The target is the HicB-like antitoxin of toxin-antitoxin system domain-containing protein from Ligilactobacillus.

Target sequence: MEETFVAYPIVITPEKNNEYYQYLVFLPDFGTYCQANSIIEALRVAVKFIRDYALTNELPPMKLELPHSIGEQLVTFVNLEMSN

Starting minibinder: NELDKLLPFIKGTDKMLRQFIKDIGREAGEEYLNEKYPGLNIKVKSVEVIKARKDKDNPNIVIVEFTVVARGEEYDLEASFDFSTYELAAREL

A model of the two together, with the target as the first chain:
Amino acid sequence: MEETFVAYPIVITPEKNNEYYQYLVFLPDFGTYCQANSIIEALRVAVKFIRDYALTNELPPMKLELPHSIGEQLVTFVNLEMSN
Amino acid sequence: NELDKLLPFIKGTDKMLRQFIKDIGREAGEEYLNEKYPGLNIKVKSVEVIKARKDKDNPNIVIVEFTVVARGEEYDLEASFDFSTYELAAREL
Repeated sequence: MEETFVAYPIVITPEKNNEYYQYLVFLPDFGTYCQANSIIEALRVAVKFIRDYALTNELPPMKLELPHSIGEQLVTFVNLEMSN
Repeated sequence: NELDKLLPFIKGTDKMLRQFIKDIGREAGEEYLNEKYPGLNIKVKSVEVIKARKDKDNPNIVIVEFTVVARGEEYDLEASFDFSTYELAAREL
């Protein structure tokens, strides 16, 4: 069974004055957003999205570059193993 | 800055990095307390971080020592967060 590790950047932005979620999670290589109520949850929902995406899609190429953090954004890679 | 050394994979302001450390404690503490006292639905809104460090043996693990007040009682806890698995754990000190 093939085992691979992939990494993708995410951008976590605090959402001021939002009563339903605290953070917006942007996945630039996927062109999508997720919502979270903590930074831990933000990491986890991003990984879940990528794992779910990979079930039916070819994953984008890894560029291994972090975007610059703007304002109060938090920017990091999320890492995951893609096979059992 | 010690936060930069602790979280070298993450770019952000000191405020955001400190919030991340607090989230580790708050969430691990809530899990710990609800496991210890099942059925109480304990909610942890805030914690006081005492210190945070990298695990000596596993560079993917951050360890946070903190106090939390829940239901009028104060607990001294230690949490860990694993950046390779995104798993939280806690224990009482």

All structures and binding changes described here are computed predictions, not measurements.

## Design 1: Met16Ile

Q: Our template, the best design so far, is initially the starting minibinder. Its Met16, in the second helix, rests against target Pro14, Glu72 and Leu74. What is the predicted effect of Met16Ile on binding?

A: None, so the template stays. Isoleucine loses target Glu72 but keeps Pro14 and Leu74, suggesting that another aliphatic side chain can fill this spot.

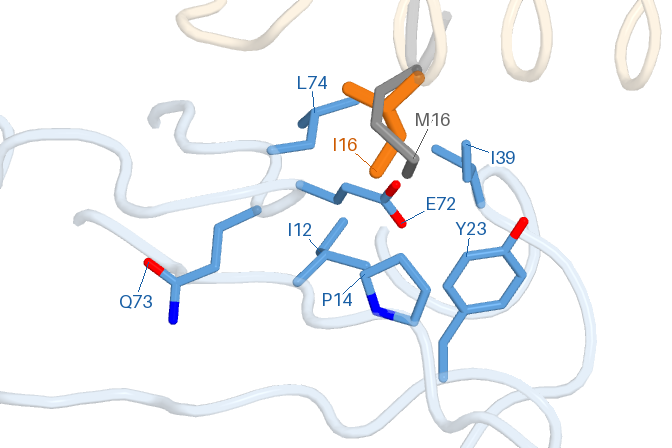
Met16Ile, with the old side chain in gray, the new one in orange, and target residues including Pro14, Glu72 and Leu74 in blue. Here and below, any dashes link polar atoms that lie close in one sampled model; the text counts only contacts that most of the models share.

## Design 2: Ile10Glu + Asp23Asn + Phe81Val

Q: The binder's loop residue Ile10 touches target Leu74 and Thr76, helical Asp23 hydrogen-bonds to target Ile39's backbone, and strand residue Phe81 covers target Ile40 and Leu43. How does Ile10Glu + Asp23Asn + Phe81Val rank against the template?

A: The template is predicted to bind more strongly and stays. Glu10 shifts to target Leu66, Val75, Thr76 and Phe77, Asn23 keeps the backbone bond, and Val81 only grazes target Ile40. Lost hydrophobic packing is a plausible cause, though no single mutation can be blamed.

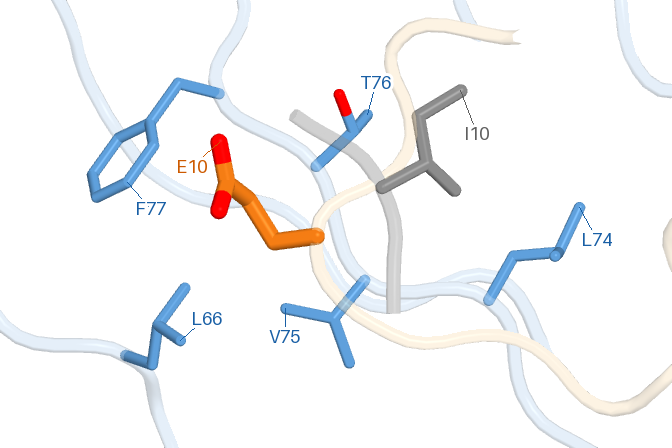
Ile10Glu near target Leu66, Leu74 and Thr76.

## Design 3: Lys11His + Asp23Pro + Tyr86Phe

Q: The binder's loop residue Lys11 touches target Leu66 and pairs backbones with Val75, while binder Asp23 bonds to target Ile39. Tyr86, on the binder's fourth strand, covers target Leu43, Val47 and Val78 and hydrogen-bonds with Arg44 and Asn79. Does Lys11His + Asp23Pro + Tyr86Phe help or hurt?

A: It hurts predicted binding badly and is dropped. The binder cannot be placed reliably, so its contacts are unknown. Proline may disrupt the helix, but its effect is not isolated.

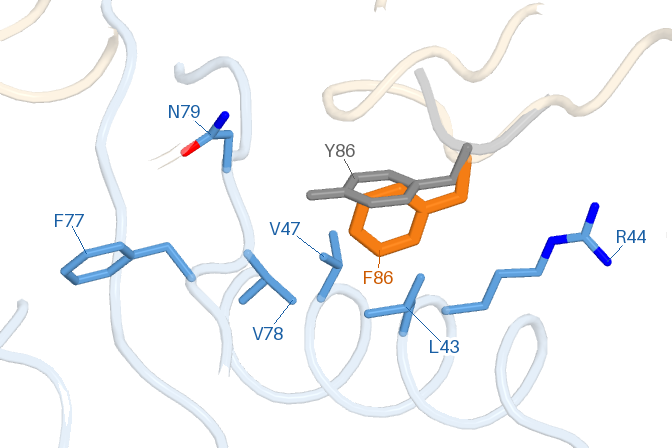
Tyr86Phe with target Leu43, Val47 and Asn79.

## Design 4: Phe20Tyr

Q: Phe20, in the binder's second helix, lies against target Ile39, Ile40 and Leu43. Would switching to Phe20Tyr improve our binder?

A: No, it is a predicted setback, and the template stays. Tyrosine keeps those contacts and adds target Leu74, but its hydroxyl may be costly to bury among nonpolar groups.

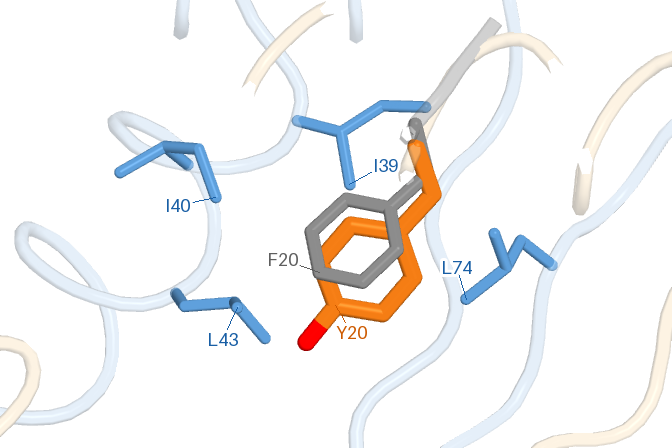
Phe20Tyr beside target Ile39, Ile40, Leu43 and Leu74.

## Design 5: Lys11Leu + Phe20Val + Glu87Asp

Q: Binder Lys11 meets target Leu66 and Val75, binder Phe20 covers the patch around target Ile39, and binder Glu87 brushes target Arg44. Is Lys11Leu + Phe20Val + Glu87Asp a tighter or looser binder?

A: Neither; predicted affinity is close to the template's, so we move on. Leu11 keeps the backbone pairing, and Asp87 remains marginal. Val20 reaches only target Ile39, but binder Phe83 now meets target Leu43, perhaps compensating.

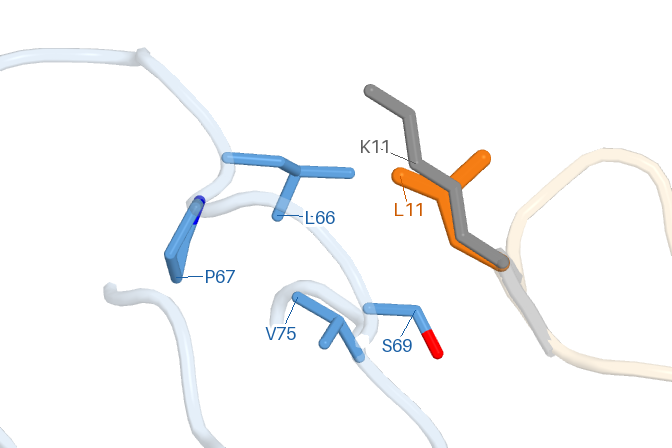
Lys11Leu near target Leu66 and Val75.

## Design 6: Arg26Met

Q: Arg26, in the binder's second helix, skims target Asn37 and Ser38. What effect, is Arg26Met expected to have on binding?

A: None, and arginine stays. Methionine makes no lasting target contact, so those light touches probably contribute little in this template.

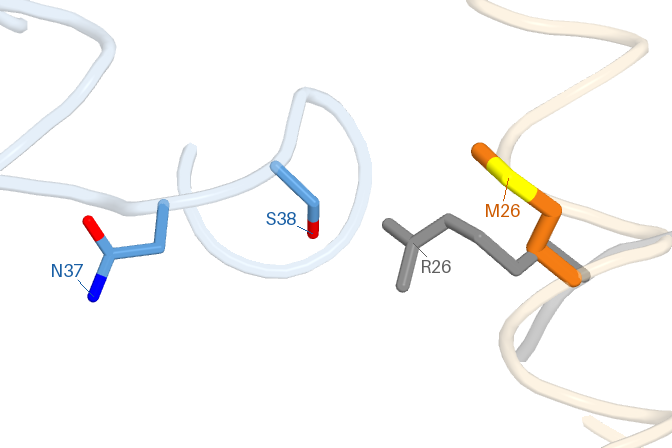
Arg26Met near target Asn37 and Ser38.

## Design 7: Tyr86Asp

Q: Binder Tyr86 sits on target Leu43, Val47 and Val78 and bonds with Arg44 and Asn79. Which binds more strongly, Tyr86Asp or the template?

A: The template, by prediction, so we keep it. Aspartate loses both hydrogen bonds and scarcely reaches target Leu43, Arg44 and Val47. A short, charged side chain seems ill suited to this largely hydrophobic surface.

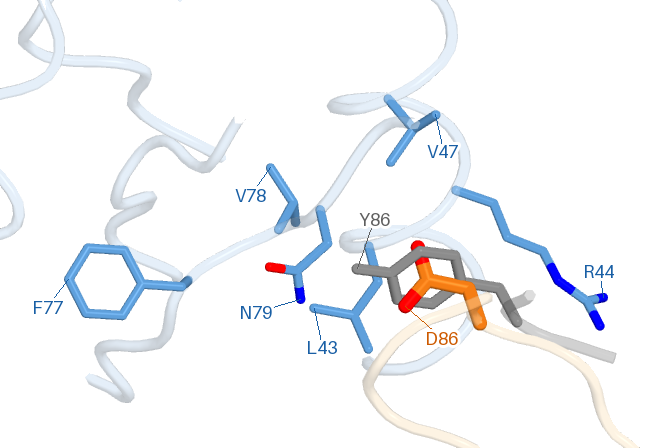
Tyr86Asp facing target Leu43, Arg44 and Val47.

## Design 8: Glu27Asp

Q: Glu27, in the binder's second helix, hydrogen-bonds to target Ser38 and leans on Ile40. Does Glu27Asp help or hurt?

A: It helps predicted binding and becomes the template. Aspartate keeps the bond to target Ser38 and lets go of Ile40. The shorter side chain may make that bond with less flexibility to lose, while keeping its charge off a nonpolar neighbor.

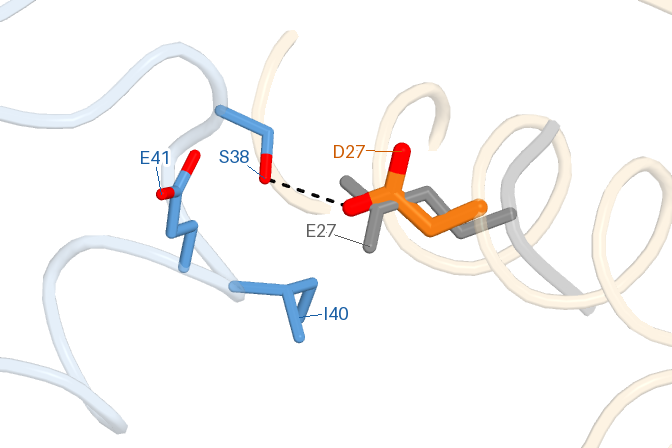
Glu27Asp beside target Ser38, Ile40 and Glu41.

## Design 9: Met16Asn

Q: Binder Met16 nestles among target Pro14, Glu72 and Leu74. Would adopting Met16Asn improve on the new template?

A: No, it is a large predicted setback, and methionine stays. Asparagine touches target Leu74 and bonds to Glu72's backbone, but loses Pro14. Binder Lys15's salt bridge to target Glu72 also disappears. The new hydrogen bond apparently cannot repay those losses.

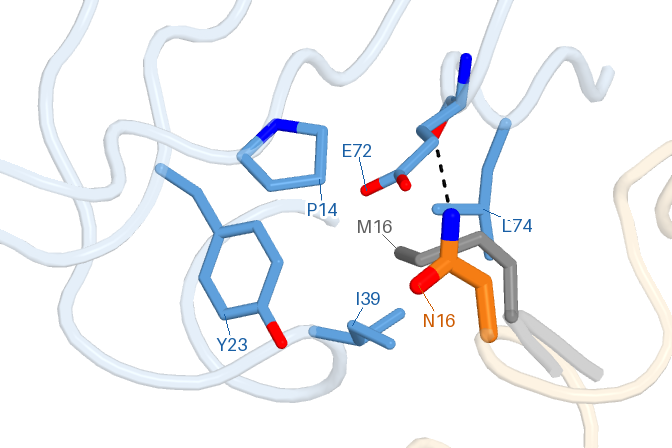
Met16Asn among target Pro14, Glu72 and Leu74.

## Design 10: Tyr86Glu

Q: Binder Tyr86 spans target Leu43, Val47 and Val78, with bonds to Arg44 and Asn79. Is Tyr86Glu predicted to bind more tightly or more loosely?

A: More loosely, so it is set aside. Glutamate contacts target Arg44 and Val47 but loses Leu43, Val78 and Asn79. As with aspartate, negative charge seems unwelcome despite the nearby arginine.

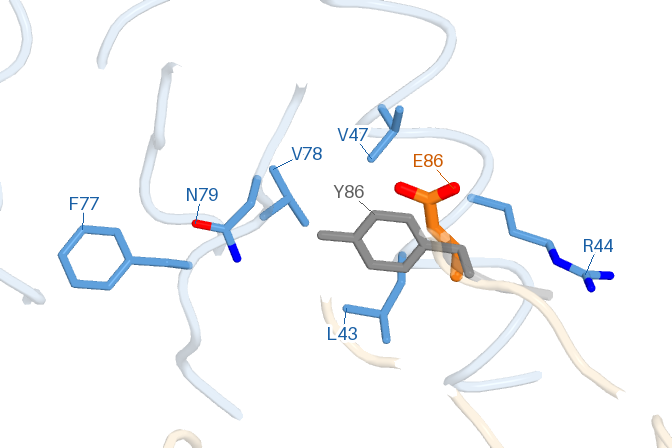
Tyr86Glu facing target Leu43, Arg44 and Val47.

## Design 11: Tyr86Thr

Q: Besides covering that hydrophobic patch, binder Tyr86 bonds to target Asn79's backbone. What binding change is computed for Tyr86Thr?

A: None, and tyrosine stays. Threonine loses the Asn79 bond but rests on target Leu43 and Arg44, keeping its backbone bond to the latter. An uncharged residue that still covers target Leu43 may be enough.

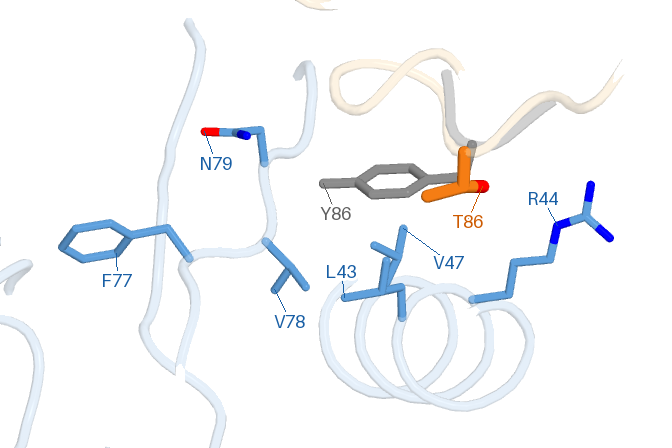
Tyr86Thr near target Leu43, Arg44 and Asn79.

## Design 12: Leu17Lys

Q: Leu17, in the binder's second helix, has no consistent target contact. Which ranks higher, Leu17Lys or the template?

A: The variant is predicted to bind more strongly and becomes the template. Lysine only brushes target Leu74, so the contacts do not explain the gain.

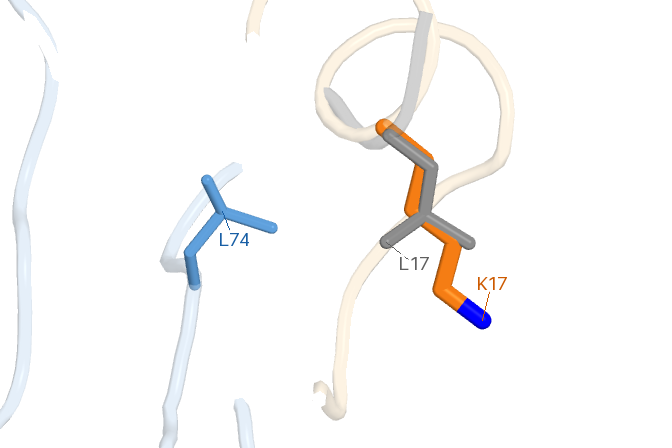
Leu17Lys near target Leu74.

## Design 13: Met16Tyr + Phe20Tyr + Tyr86His

Q: Binder Met16, Phe20 and Tyr86 cover the patches around target Pro14, Ile39 and Leu43, respectively. Does Met16Tyr + Phe20Tyr + Tyr86His help or hurt?

A: It sharply hurts predicted binding and is dropped. Tyr16 hydrogen-bonds to target Glu72, which loses its salt bridge with binder Lys15. Tyr20 no longer reaches target Leu43, and His86 touches only target Val78. These losses may add up, though only Phe20Tyr has been tried alone.

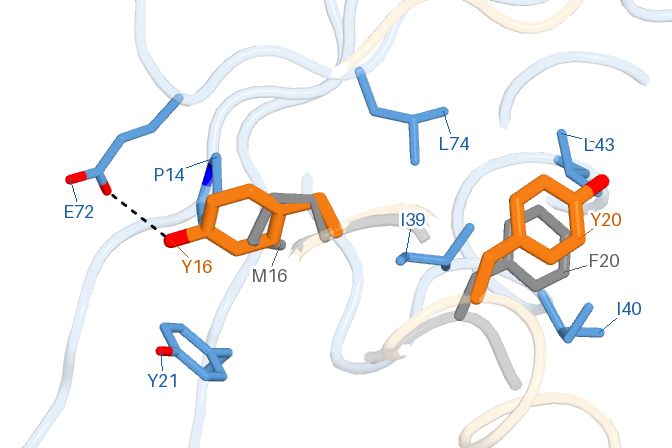
Met16Tyr + Phe20Tyr near target Pro14, Ile39 and Glu72.

## Design 14: Asp27Glu

Q: Binder Asp27 hydrogen-bonds to target Ser38. Would trading the template for Asp27Glu be an improvement?

A: No, predicted binding weakens, and aspartate stays. Glutamate keeps the bond and leans on target Ile40 again, while binder Lys15, Gln19 and Asp23 lose some packing. This supports the idea that the shorter acid fits better.

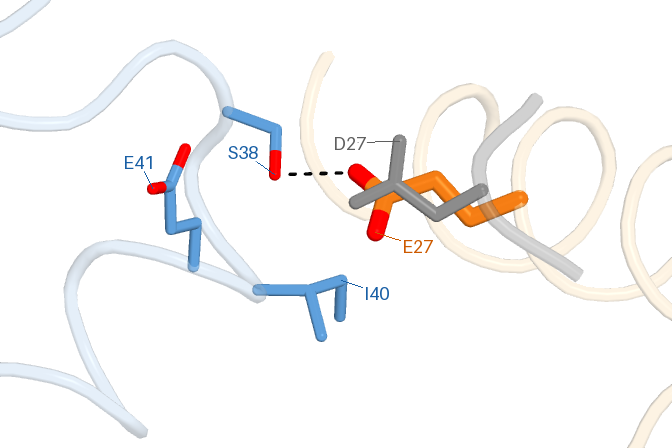
Asp27Glu beside target Ser38, Ile40 and Glu41.

## Design 15: Asn58Asp

Q: Asn58 lies in a binder loop with no persistent target contact. Does Asn58Asp tighten or loosen binding?

A: Neither; modelled affinity is about the same, and the template stays. Aspartate also finds no partner on the target, which probably explains why the added charge matters little.

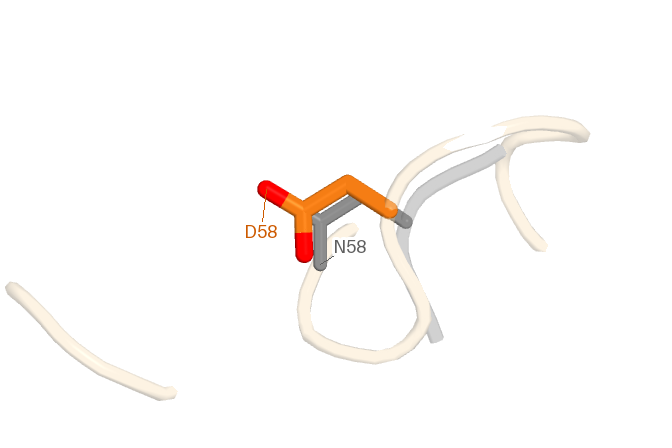
Asn58Asp, with no target residue close enough to draw.

## Design 16: Glu87Val

Q: Glu87, on the binder's fourth strand, only just reaches target Arg44. What verdict describes the predicted effect of Glu87Val?

A: None, so glutamate stays. Valine grazes the same arginine, suggesting that no important charge pairing is lost.

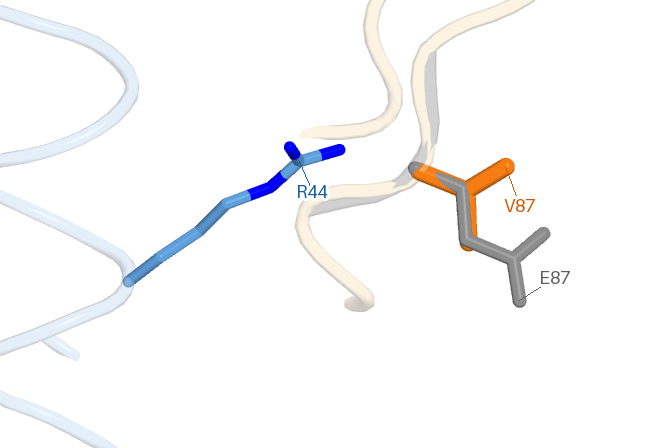
Glu87Val near target Arg44.

## Design 17: Phe9Gly + Lys11Arg + Phe20Val

Q: The backbone of binder loop residue Phe9 bonds to target Thr76, binder Lys11 bonds to the backbones of target Leu66 and Val75, and binder Phe20 covers target Ile39, Ile40 and Leu43. Which binds more strongly, Phe9Gly + Lys11Arg + Phe20Val or the template?

A: The variant is predicted to be stronger and becomes the template. Gly9 and Arg11 preserve those bonds, and Arg11 adds one to target Pro67's backbone. Val20 retains only target Ile39, while binder Phe83 again meets target Leu43. Arginine's extra hydrogen-bond donors may help, but the credit belongs to the combination.

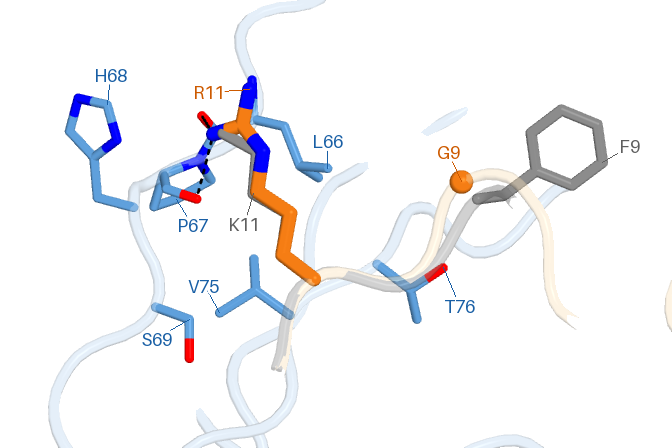
Phe9Gly + Lys11Arg alongside target Leu66, Pro67, Val75 and Thr76.

## What the target wants

Design 17 is the best overall. It carries Phe9Gly + Lys11Arg + Leu17Lys + Phe20Val + Glu27Asp and is predicted to bind far better than the start.

Final sequence: NELDKLLPGIRGTDKMKRQVIKDIGRDAGEEYLNEKYPGLNIKVKSVEVIKARKDKDNPNIVIVEFTVVARGEEYDLEASFDFSTYELAAREL

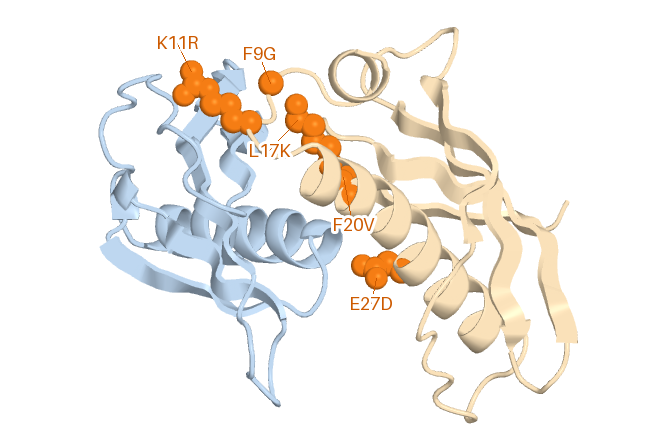
The final complex, with the target in pale blue, the binder in pale orange, and side chains that differ from the start as orange spheres.

The predictions favor a binder whose loop at positions 9 to 11 makes backbone hydrogen bonds to target Val75 and Thr76. In the best combination, glycine suffices at 9, hydrophobic Ile10 covers target Leu74, and Arg11 reaches the backbone of target Leu66 and Pro67.

Along the binder's second helix, they favor methionine or isoleucine at 16 against target Pro14, Lys15 paired with target Glu72, and aspartate over glutamate at 27 for target Ser38. Binder Asp23 bonds to target Ile39's backbone, and nonpolar phenylalanine or valine at 20 covers its side chain. Lysine at 17 is preferred for unclear reasons.

Binder Phe81, Phe83 and Tyr86 cover the target helix around Leu43, with threonine an acceptable alternative at 86. The predictions argue against acids at 86, asparagine at 16 and tyrosine at 20. Glutamate at 10, proline at 23 and valine at 81 are also suspect, though each appears only in combination.